# Mutating a nanobody against HisH

The target is imidazole glycerol phosphate synthase subunit HisH from Scrofimicrobium.

Target sequence: MEEILQTSRTPTMKVAVFDYGAGNVHSACHAIERAGATAILTHDAGIVAHAEAVLVPGVGAFGYVMDRFKSRGGPELVRMCLTENKPVLGICVGMQIFFEESTEKGVHSGLGILSGIVEELPAHKLPHMGWSHVQSAPESRMFTGIGDERFYFVHSYGRLAQPAVLNLAREDTVLVAEAQYSQAFIAAVESGPLWATQFHPEKSGHAGLKLLKNWLAAAGKENE

Starting nanobody, numbered sequentially: QVQLVESGGGVVQAGGSLRLSCAASGSISGIAVMAWYRQAPGNVRRLVAAIEVGSGETNYEDSVRGRFTISRDNAENTVSLQMNSLKPEDTAIYYCNVLQVLGSAYAFRNSWGQGTQVTVSS

Co-folded model of the target and the binder:
């Protein structure tokens, strides 16, 4: 009693999960495969550059994450992906490093792809830990079908919602999603090939899985 | 789509002055901020000065405060940057930038000029 699904499957998209030494890469790989793509876990930026899409995970202090990212050629890789219109998804601190700087344990430069500063959330209780709703643009591809869902957050630092987020690397529309924790902060960004979330889609249940499927669907169109 | 036309760059001695100008045309509805950014070799673009269209409120990078003045001509959608007391470290490509709000509070578009070189020699 075996149901055989042997007919022509659409070629599975290959997603590189960039293992630069500062992220929960195994959870990211599992989530990508549950979403229907092949995860390629590698620390080699050259191999990452040949994938159809790139996932940049990140956990830990901003300065440490940036140091690890630089040591593996991360900044050059991401900028090349933007130039080639190759999809990139940053998660948690992997999102934060796309901004201009962070004040976590001193002032540390980021990539400067997105405008603004990552700073401690102005909240009584930190970290912000738990499930929260986001507010997103109606035209968001990231939040298609999941605009009213909650996502899992765990962070003490973030990019506050004001001023507006600019894409400093290319002329693209910027869509943001905001969440509330004492004040509004940027929960996600979509700008051309660059997507990023402060929350963890890989830990956000069915909503997180749908987000990853939305990313892969958008990535498939971009690579055509 | 916004078209941005920049002018006024060039070579100047330290202590000198230049005035940059940028005219916006085309699909100019929703412009909320007009700004100047600069990029030195090997660095990212960084804000130099910005002006909010509605309030007229200005913002300056610390290193140019008191030396540079951003202004907007309300009638012509033109933003200018008066640069006085120029220093060699002001050498960069200067880019005009316009931020538009695209209907919702969560959607923005920034448009960039092609850039104009400012070179300050000692």
């Amino acid at each position: 009693m075996e149901e055989i699904l042997q007919t022509s499957r659409t070629p599975t998209m290959k997603v590189a999960v960039f293992d630069y030494g500062a992220g929960n890469v195994h959870s990211a790989c599992h989530a990508i495969e549950r979403a229907g793509a092949t995860a390629i876990l590698t620390h080699d930026a050259g191999i990452v550059a040949h994938a159809e899409a790139v996932l940049v995970p990140g956990v830990g202090a901003f300065g440490y994450v940036m140091d690890r990212f630089k040591s593996r050629g991360g900044p050059e890789l991401v900028r090349m992906c933007l130039t080639e219109n190759k999809p990139v998804l940053g998660i948690c601190v992997g999102m934060q490093i796309f901004f201009e700087e962070s004040t976590e344990k001193g002032v540390h430069s980021g990539l400067g792809i997105l405008s603004g500063i990552v700073e401690e959330l102005p909240a009584h209780k930190l970290p912000h830990m738990g499930w929260s709703h986001v507010q997103s643009a109606p035209e968001s591809r990231m939040f298609t079908g999941i605009g009213d869902e909650r996502f899992y957050f765990v962070h003490s630092y973030g990019r506050l919602a004001q001023p507006a987020v600019l894409n400093l690397a290319r002329e693209d529309t910027v869509l943001v999603a905001e969440a509330q924790y004492s004040q509004a902060f940027i929960a996600a960004v979509e700008s051309g090939p660059l997507w990023a979330t402060q929350f963890h889609p890989e830990k956000s249940g069915h909503a997180g899985l749908k987000l990853l499927k939305n990313w892969l669907a958008a990535a498939g169109k971009e690579n055509e | 789509q916004v078209q941005l036309v920049e002018s006024g760059g060039g070579v100047v001695q330290a202590g000198g002055s230049l005035r940059l100008s940028c005219a916006a045309s085309g699909s100019i509805s929703g412009i909320a901020v007009m700004a100047w950014y600069r990029q030195a070799p090997g660095n990212v673009r960084r804000l130099v000065a910005a002006i909010e269209v509605g309030s007229g409120e200005t913002n300056y990078e610390d290193s140019v405060r008191g030396r540079f003045t951003i202004s907007r001509d309300n009638a012509e959608n033109t933003v200018s940057l008066q640069m006085n007391s120029l220093k060699p470290e002001d050498t960069a490509i200067y880019y005009c930038n316009v931020l538009q709000v695209l209907g919702s509070a969560y959607a923005f578009r920034n448009s960039w000029g092609q850039g104009t070189q400012v070179t300050v020699s000692s």

All structures and binding effects here are computed estimates, untested by experiment.

## 1. What do Phe108 to Tyr and Asn110 to Gln do?

Both sit in the nanobody's CDR3 loop. Phe108 touches target Ala164 and Val176 and pairs backbones with Val174, while Asn110 meets target Leu166 and Asn167.

The variant ranks higher and becomes the running best. Tyr108 keeps the backbone pairing, and Gln110 hydrogen-bonds to the target backbone at Arg170 as well as Asn167. Its longer reach may help, though neither mutation is tested alone.

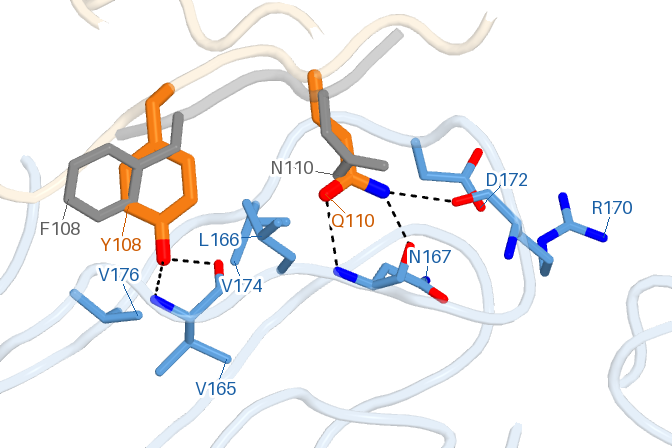
Phe108 to Tyr and Asn110 to Gln near target Asn167, Arg170 and Val174, with old side chains gray, new ones orange and target residues blue. These views use one predicted model apiece and draw its polar contacts as dashes; the text counts only contacts that most of the models share.

## 2. What about Tyr106 to Thr with Ala107 to Leu?

Tyr106, also in CDR3, lies against target Gln135, Ser136, Ala137, Val176 and Glu178, pairing backbones with Val176. Ala107 grazes the target around Leu175.

Computed binding goes down sharply, and both mutations are dropped. No reliable complex emerges, so the cause is uncertain: threonine may cover too little surface, or leucine may crowd its neighbors.

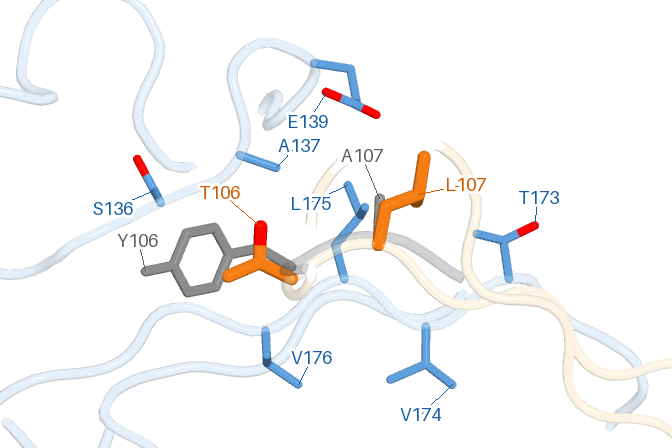
Tyr106 to Thr and Ala107 to Leu beside target Ala137, Leu175 and Val176.

## 3. How does Tyr106 to Leu fare?

The same tyrosine, resting between target Gln135 and Glu178, now changes alone.

This is a predicted gain, and it carries forward. Leu106 keeps the same contacts, while framework Arg46 gains a salt bridge to target Glu100. Leucine may fit more comfortably than the ring, but the local contacts don't explain the difference.

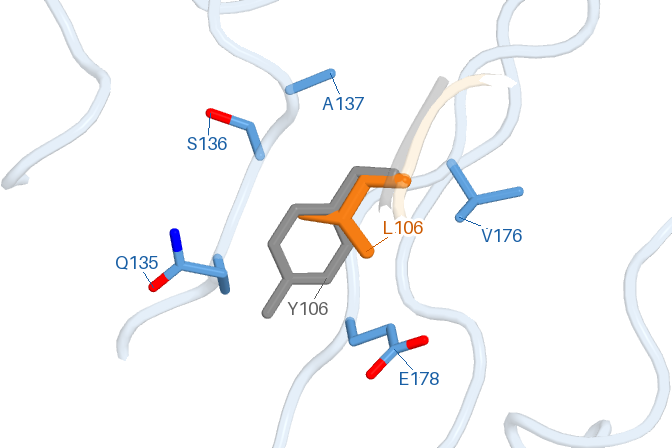
Tyr106 to Leu among target Gln135, Ser136, Ala137, Val176 and Glu178.

## 4. What happens with Leu106 to Pro?

Leu106 covers that patch with its side chain and hydrogen-bonds to target Val176 through its backbone.

Proline is predicted to be severely damaging, so leucine stays. The binding mode is unresolved, but proline lacks a backbone NH and restricts the chain, which probably disrupts the pairing.

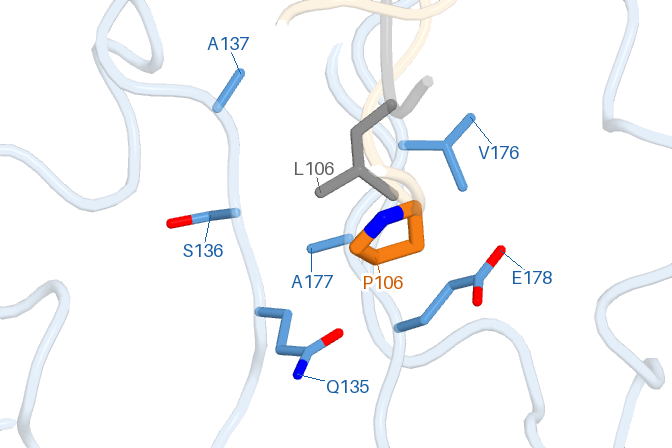
Leu106 to Pro near target Ala137, Val176 and Ala177.

## 5. Does Leu99 to Met matter?

Leu99, early in CDR3, leans on target Leu166.

The variant is expected to be a stronger binder and takes over as the running best. Met99 touches target Ala164 as well as Leu166, and binder Gln110 now meets target Val174. A longer, flexible side chain plausibly reaches more of this nonpolar surface.

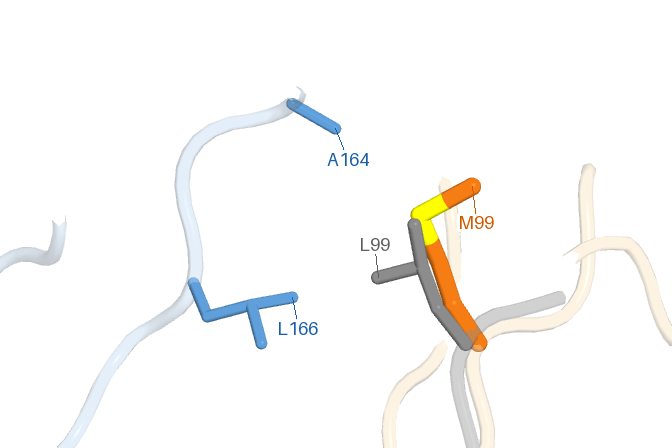
Leu99 to Met beside target Ala164 and Leu166.

## 6. What follows from Leu102 to Glu, Tyr108 to Ser and Ser111 to Asn?

In CDR3, Leu102 only brushes target Glu139 and Thr173, as Ser111 does target Glu171. Tyr108 now nestles against target Ala164, Val165 and Val174 and hydrogen-bonds to the Val165 backbone.

The combination ranks far lower and is discarded, with no dependable bound structure. Losing the tyrosine ring is a likely cause, though Glu102 also brings negative charge toward an acidic surface.

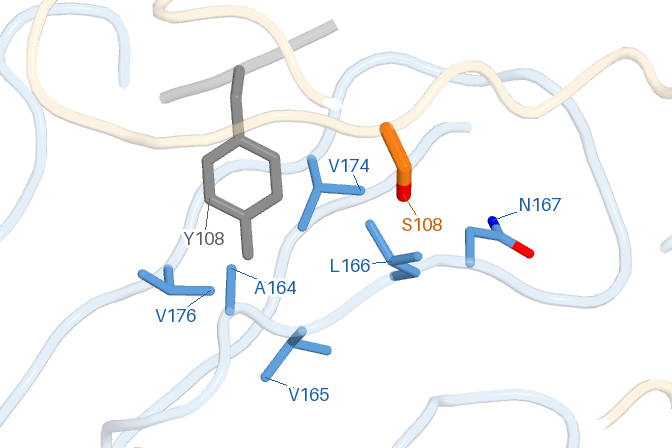
Tyr108 to Ser, laid onto the earlier pose, near target Ala164, Val165 and Val174.

## 7. How do Leu106 to Tyr, Ala107 to Ser and Ser111 to Asp combine?

Leu106 occupies the patch around target Val176. Ala107 and Ser111 lightly touch the target near Glu139 and Glu171, respectively.

A large predicted loss leaves the running best unchanged. Ser107 gains a hydrogen bond to target Glu139, but Asp111 sits close to the like-charged target Glu171. Repulsion probably adds to the cost of restoring tyrosine.

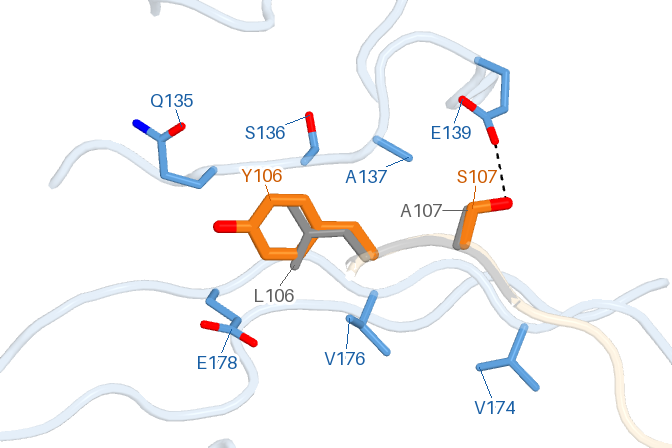
Leu106 to Tyr and Ala107 to Ser near target Glu139 and Val176.

## 8. What comes of Asn97 to Val, Met99 to Leu and Val101 to Glu?

Within CDR3, Asn97 scarcely reaches target Leu166, Met99 touches target Ala164 and Leu166, and Val101 has no lasting contact.

Computed binding goes up, and all three are kept. Val97 and framework Trp112 now press against target Leu166. Leu99 gives up target Ala164, and binder Glu101 has no steady partner. A fuller hydrophobic enclosure of Leu166 may explain the gain, though no mutation is isolated.

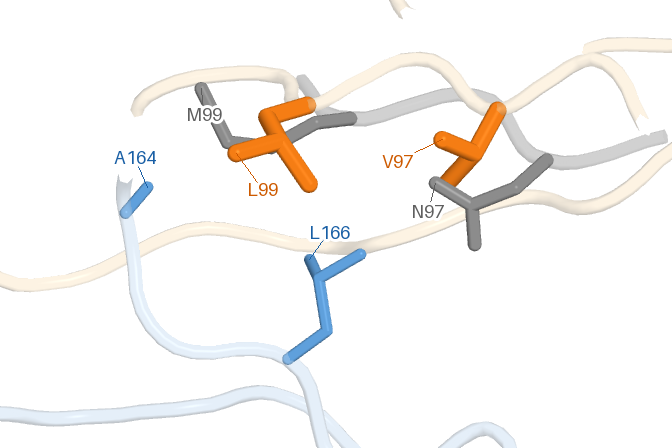
Asn97 to Val and Met99 to Leu around target Ala164 and Leu166.

## 9. What about Leu102 to Phe with Gln110 to Arg?

Leu102 skims target Glu139 and Thr173. Gln110 rests on target Leu166 and Asn167 and bonds to the backbone of Asn167 and Arg170.

The variant is expected to be a much weaker binder and is set aside. Phe102 settles on target Thr173 and Arg110 forms a salt bridge with target Asp172, but the nanobody shifts. Framework Tyr37 leaves target Leu166, and Tyr108 leaves target Val165. The new contacts apparently cannot repay those losses.

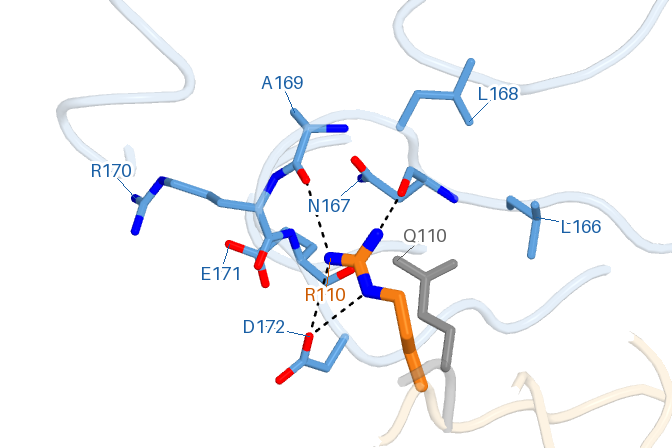
Gln110 to Arg along the target loop from Leu166 to Asp172.

## 10. Where do Val97 to Asn and Leu106 to Tyr lead?

Both restore starting residues. Val97 touches target Leu166, and Leu106 covers the patch around target Val176.

The pair ranks far lower, so neither stays. Asn97 hardly reaches target Leu166, and although Tyr106 retains its contacts, Tyr108 loses side-chain contact with target Val165 and Val174. Looser packing at both sites is a plausible cause.

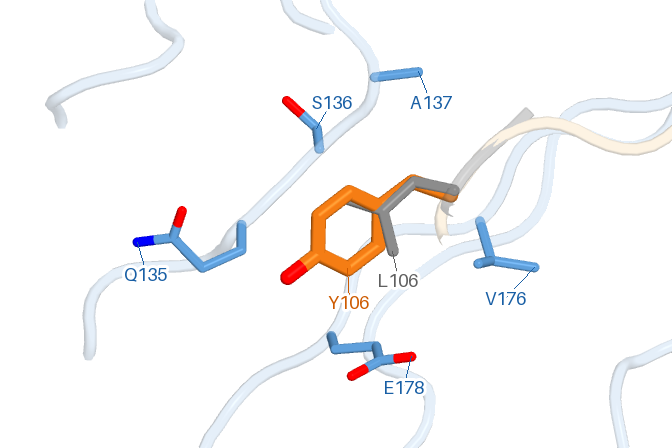
Leu106 to Tyr against target Gln135, Ala137 and Val176.

## 11. What do Ile28 to Thr, Gly54 to Ala and Arg109 to Lys do?

Ile28 in CDR1 and Gly54 in CDR2 make no consistent target contact, while Arg109 in CDR3 grazes target Thr173.

They are predicted to be tolerated, with about the same rank, and the running best stands. Lys109 is just as peripheral and the others remain unengaged, which likely explains the result.

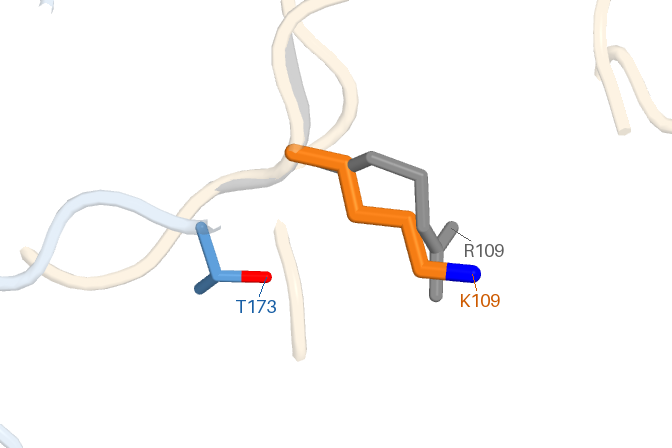
Arg109 to Lys beside target Thr173.

## 12. How do Ala107 to Ile and Gln110 to Asp fare?

Ala107 now sits against target Leu175, and Gln110 bonds to the backbone of target Asn167 and Arg170.

The predicted loss is large, and both are rejected. Without a trustworthy complex, explanations are tentative: isoleucine may be too bulky, while aspartate cannot donate glutamine's hydrogen bonds and may repel target Glu171 and Asp172.

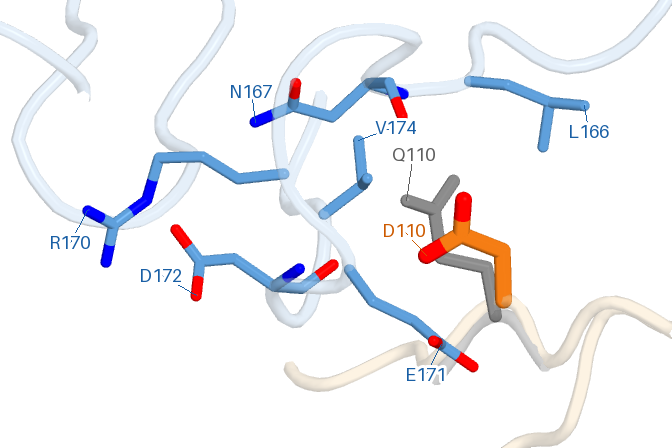
Gln110 to Asp, laid onto the earlier pose, near target Asn167, Arg170 and Asp172.

## 13. What happens with Leu106 to Tyr and Gln110 to Asn?

Leu106 pairs with target Val176, and Gln110 holds the target loop at Asn167 and Arg170.

Computed binding goes down, and the running best holds. Asn110 keeps those bonds and adds a backbone bond to target Asp172, but Tyr108 again loses side-chain contact with target Val165 and Val174. Variant 10 shares that loss, suggesting that Tyr106 can unsettle its neighbor.

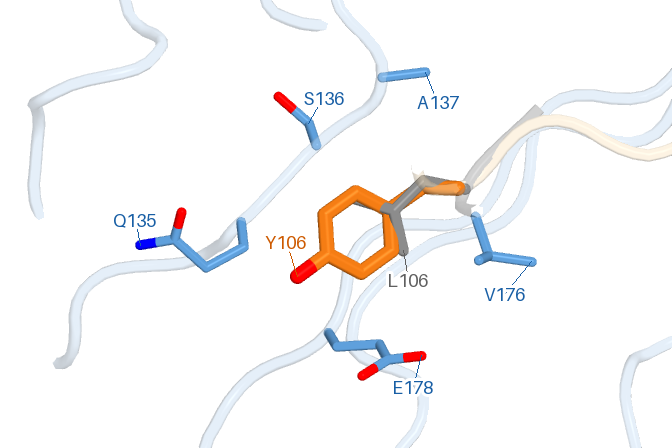
Leu106 to Tyr near target Ser136, Val176 and Glu178.

## 14. What does Gly54 to Ala do alone?

This CDR2 glycine has no regular partner on the target.

Predicted binding is essentially unchanged, and glycine is retained. Alanine's added methyl group seems too distant to matter.

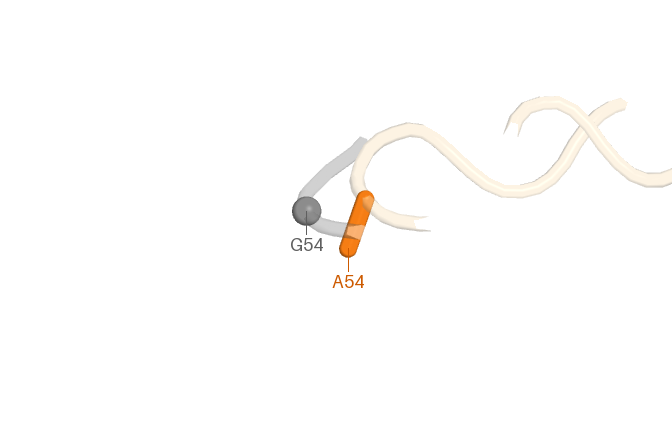
Gly54 to Ala, with no target residue close enough to draw.

## 15. Does Gly30 to Asn make a difference?

Gly30, in CDR1, makes no persistent contact with the target.

The variant ranks about level and is not adopted. Asparagine finds no stable partner either, presumably because this loop lies outside the interface.

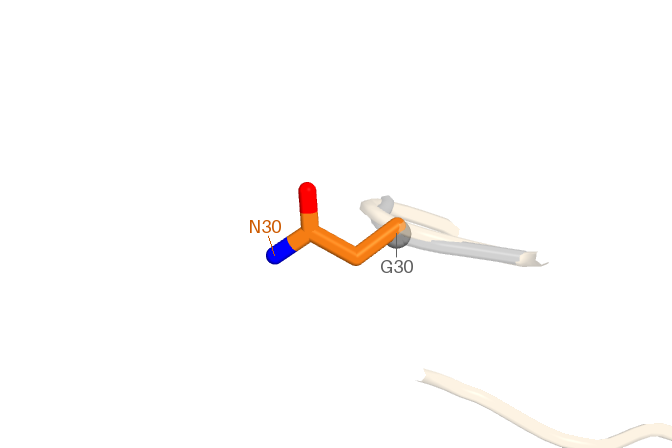
Gly30 to Asn, with no target residue within drawing range.

## What does this target want from a binder?

The overall best is variant 8, which ranks far higher than the start and has a confidently predicted interface. It carries Asn97 to Val, Val101 to Glu, Tyr106 to Leu, Phe108 to Tyr and Asn110 to Gln.

Final sequence: QVQLVESGGGVVQAGGSLRLSCAASGSISGIAVMAWYRQAPGNVRRLVAAIEVGSGETNYEDSVRGRFTISRDNAENTVSLQMNSLKPEDTAIYYCVVLQELGSALAYRQSWGQGTQVTVSS

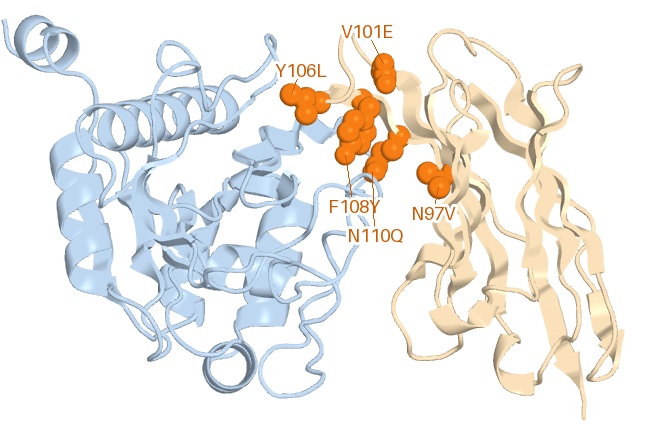
The final complex, with the target pale blue, the binder pale orange and side chains that differ from the start as orange spheres.

The predictions favor an interface built from CDR3 and the framework. Nonpolar and aromatic side chains at binder Tyr37, Val97, Leu99 and Trp112 surround target Leu166, and methionine also suits position 99. Binder Arg46 adds a salt bridge to the target's Glu101.

Binder positions 106 and 108 pair backbones with target Val176 and Val174. The models prefer leucine over tyrosine at 106, and the best design combines it with a small alanine at 107, a tyrosine at 108 that reaches target Val165, and a neutral glutamine at 110 that bonds to the target backbone.

The predictions argue against proline at 106. Less directly, since these changes come in combinations, they disfavor bulk at 107, a small residue at 108, either charge at 110 and an acid at 111. Extra polar contacts offer no assured gain when existing packing is lost.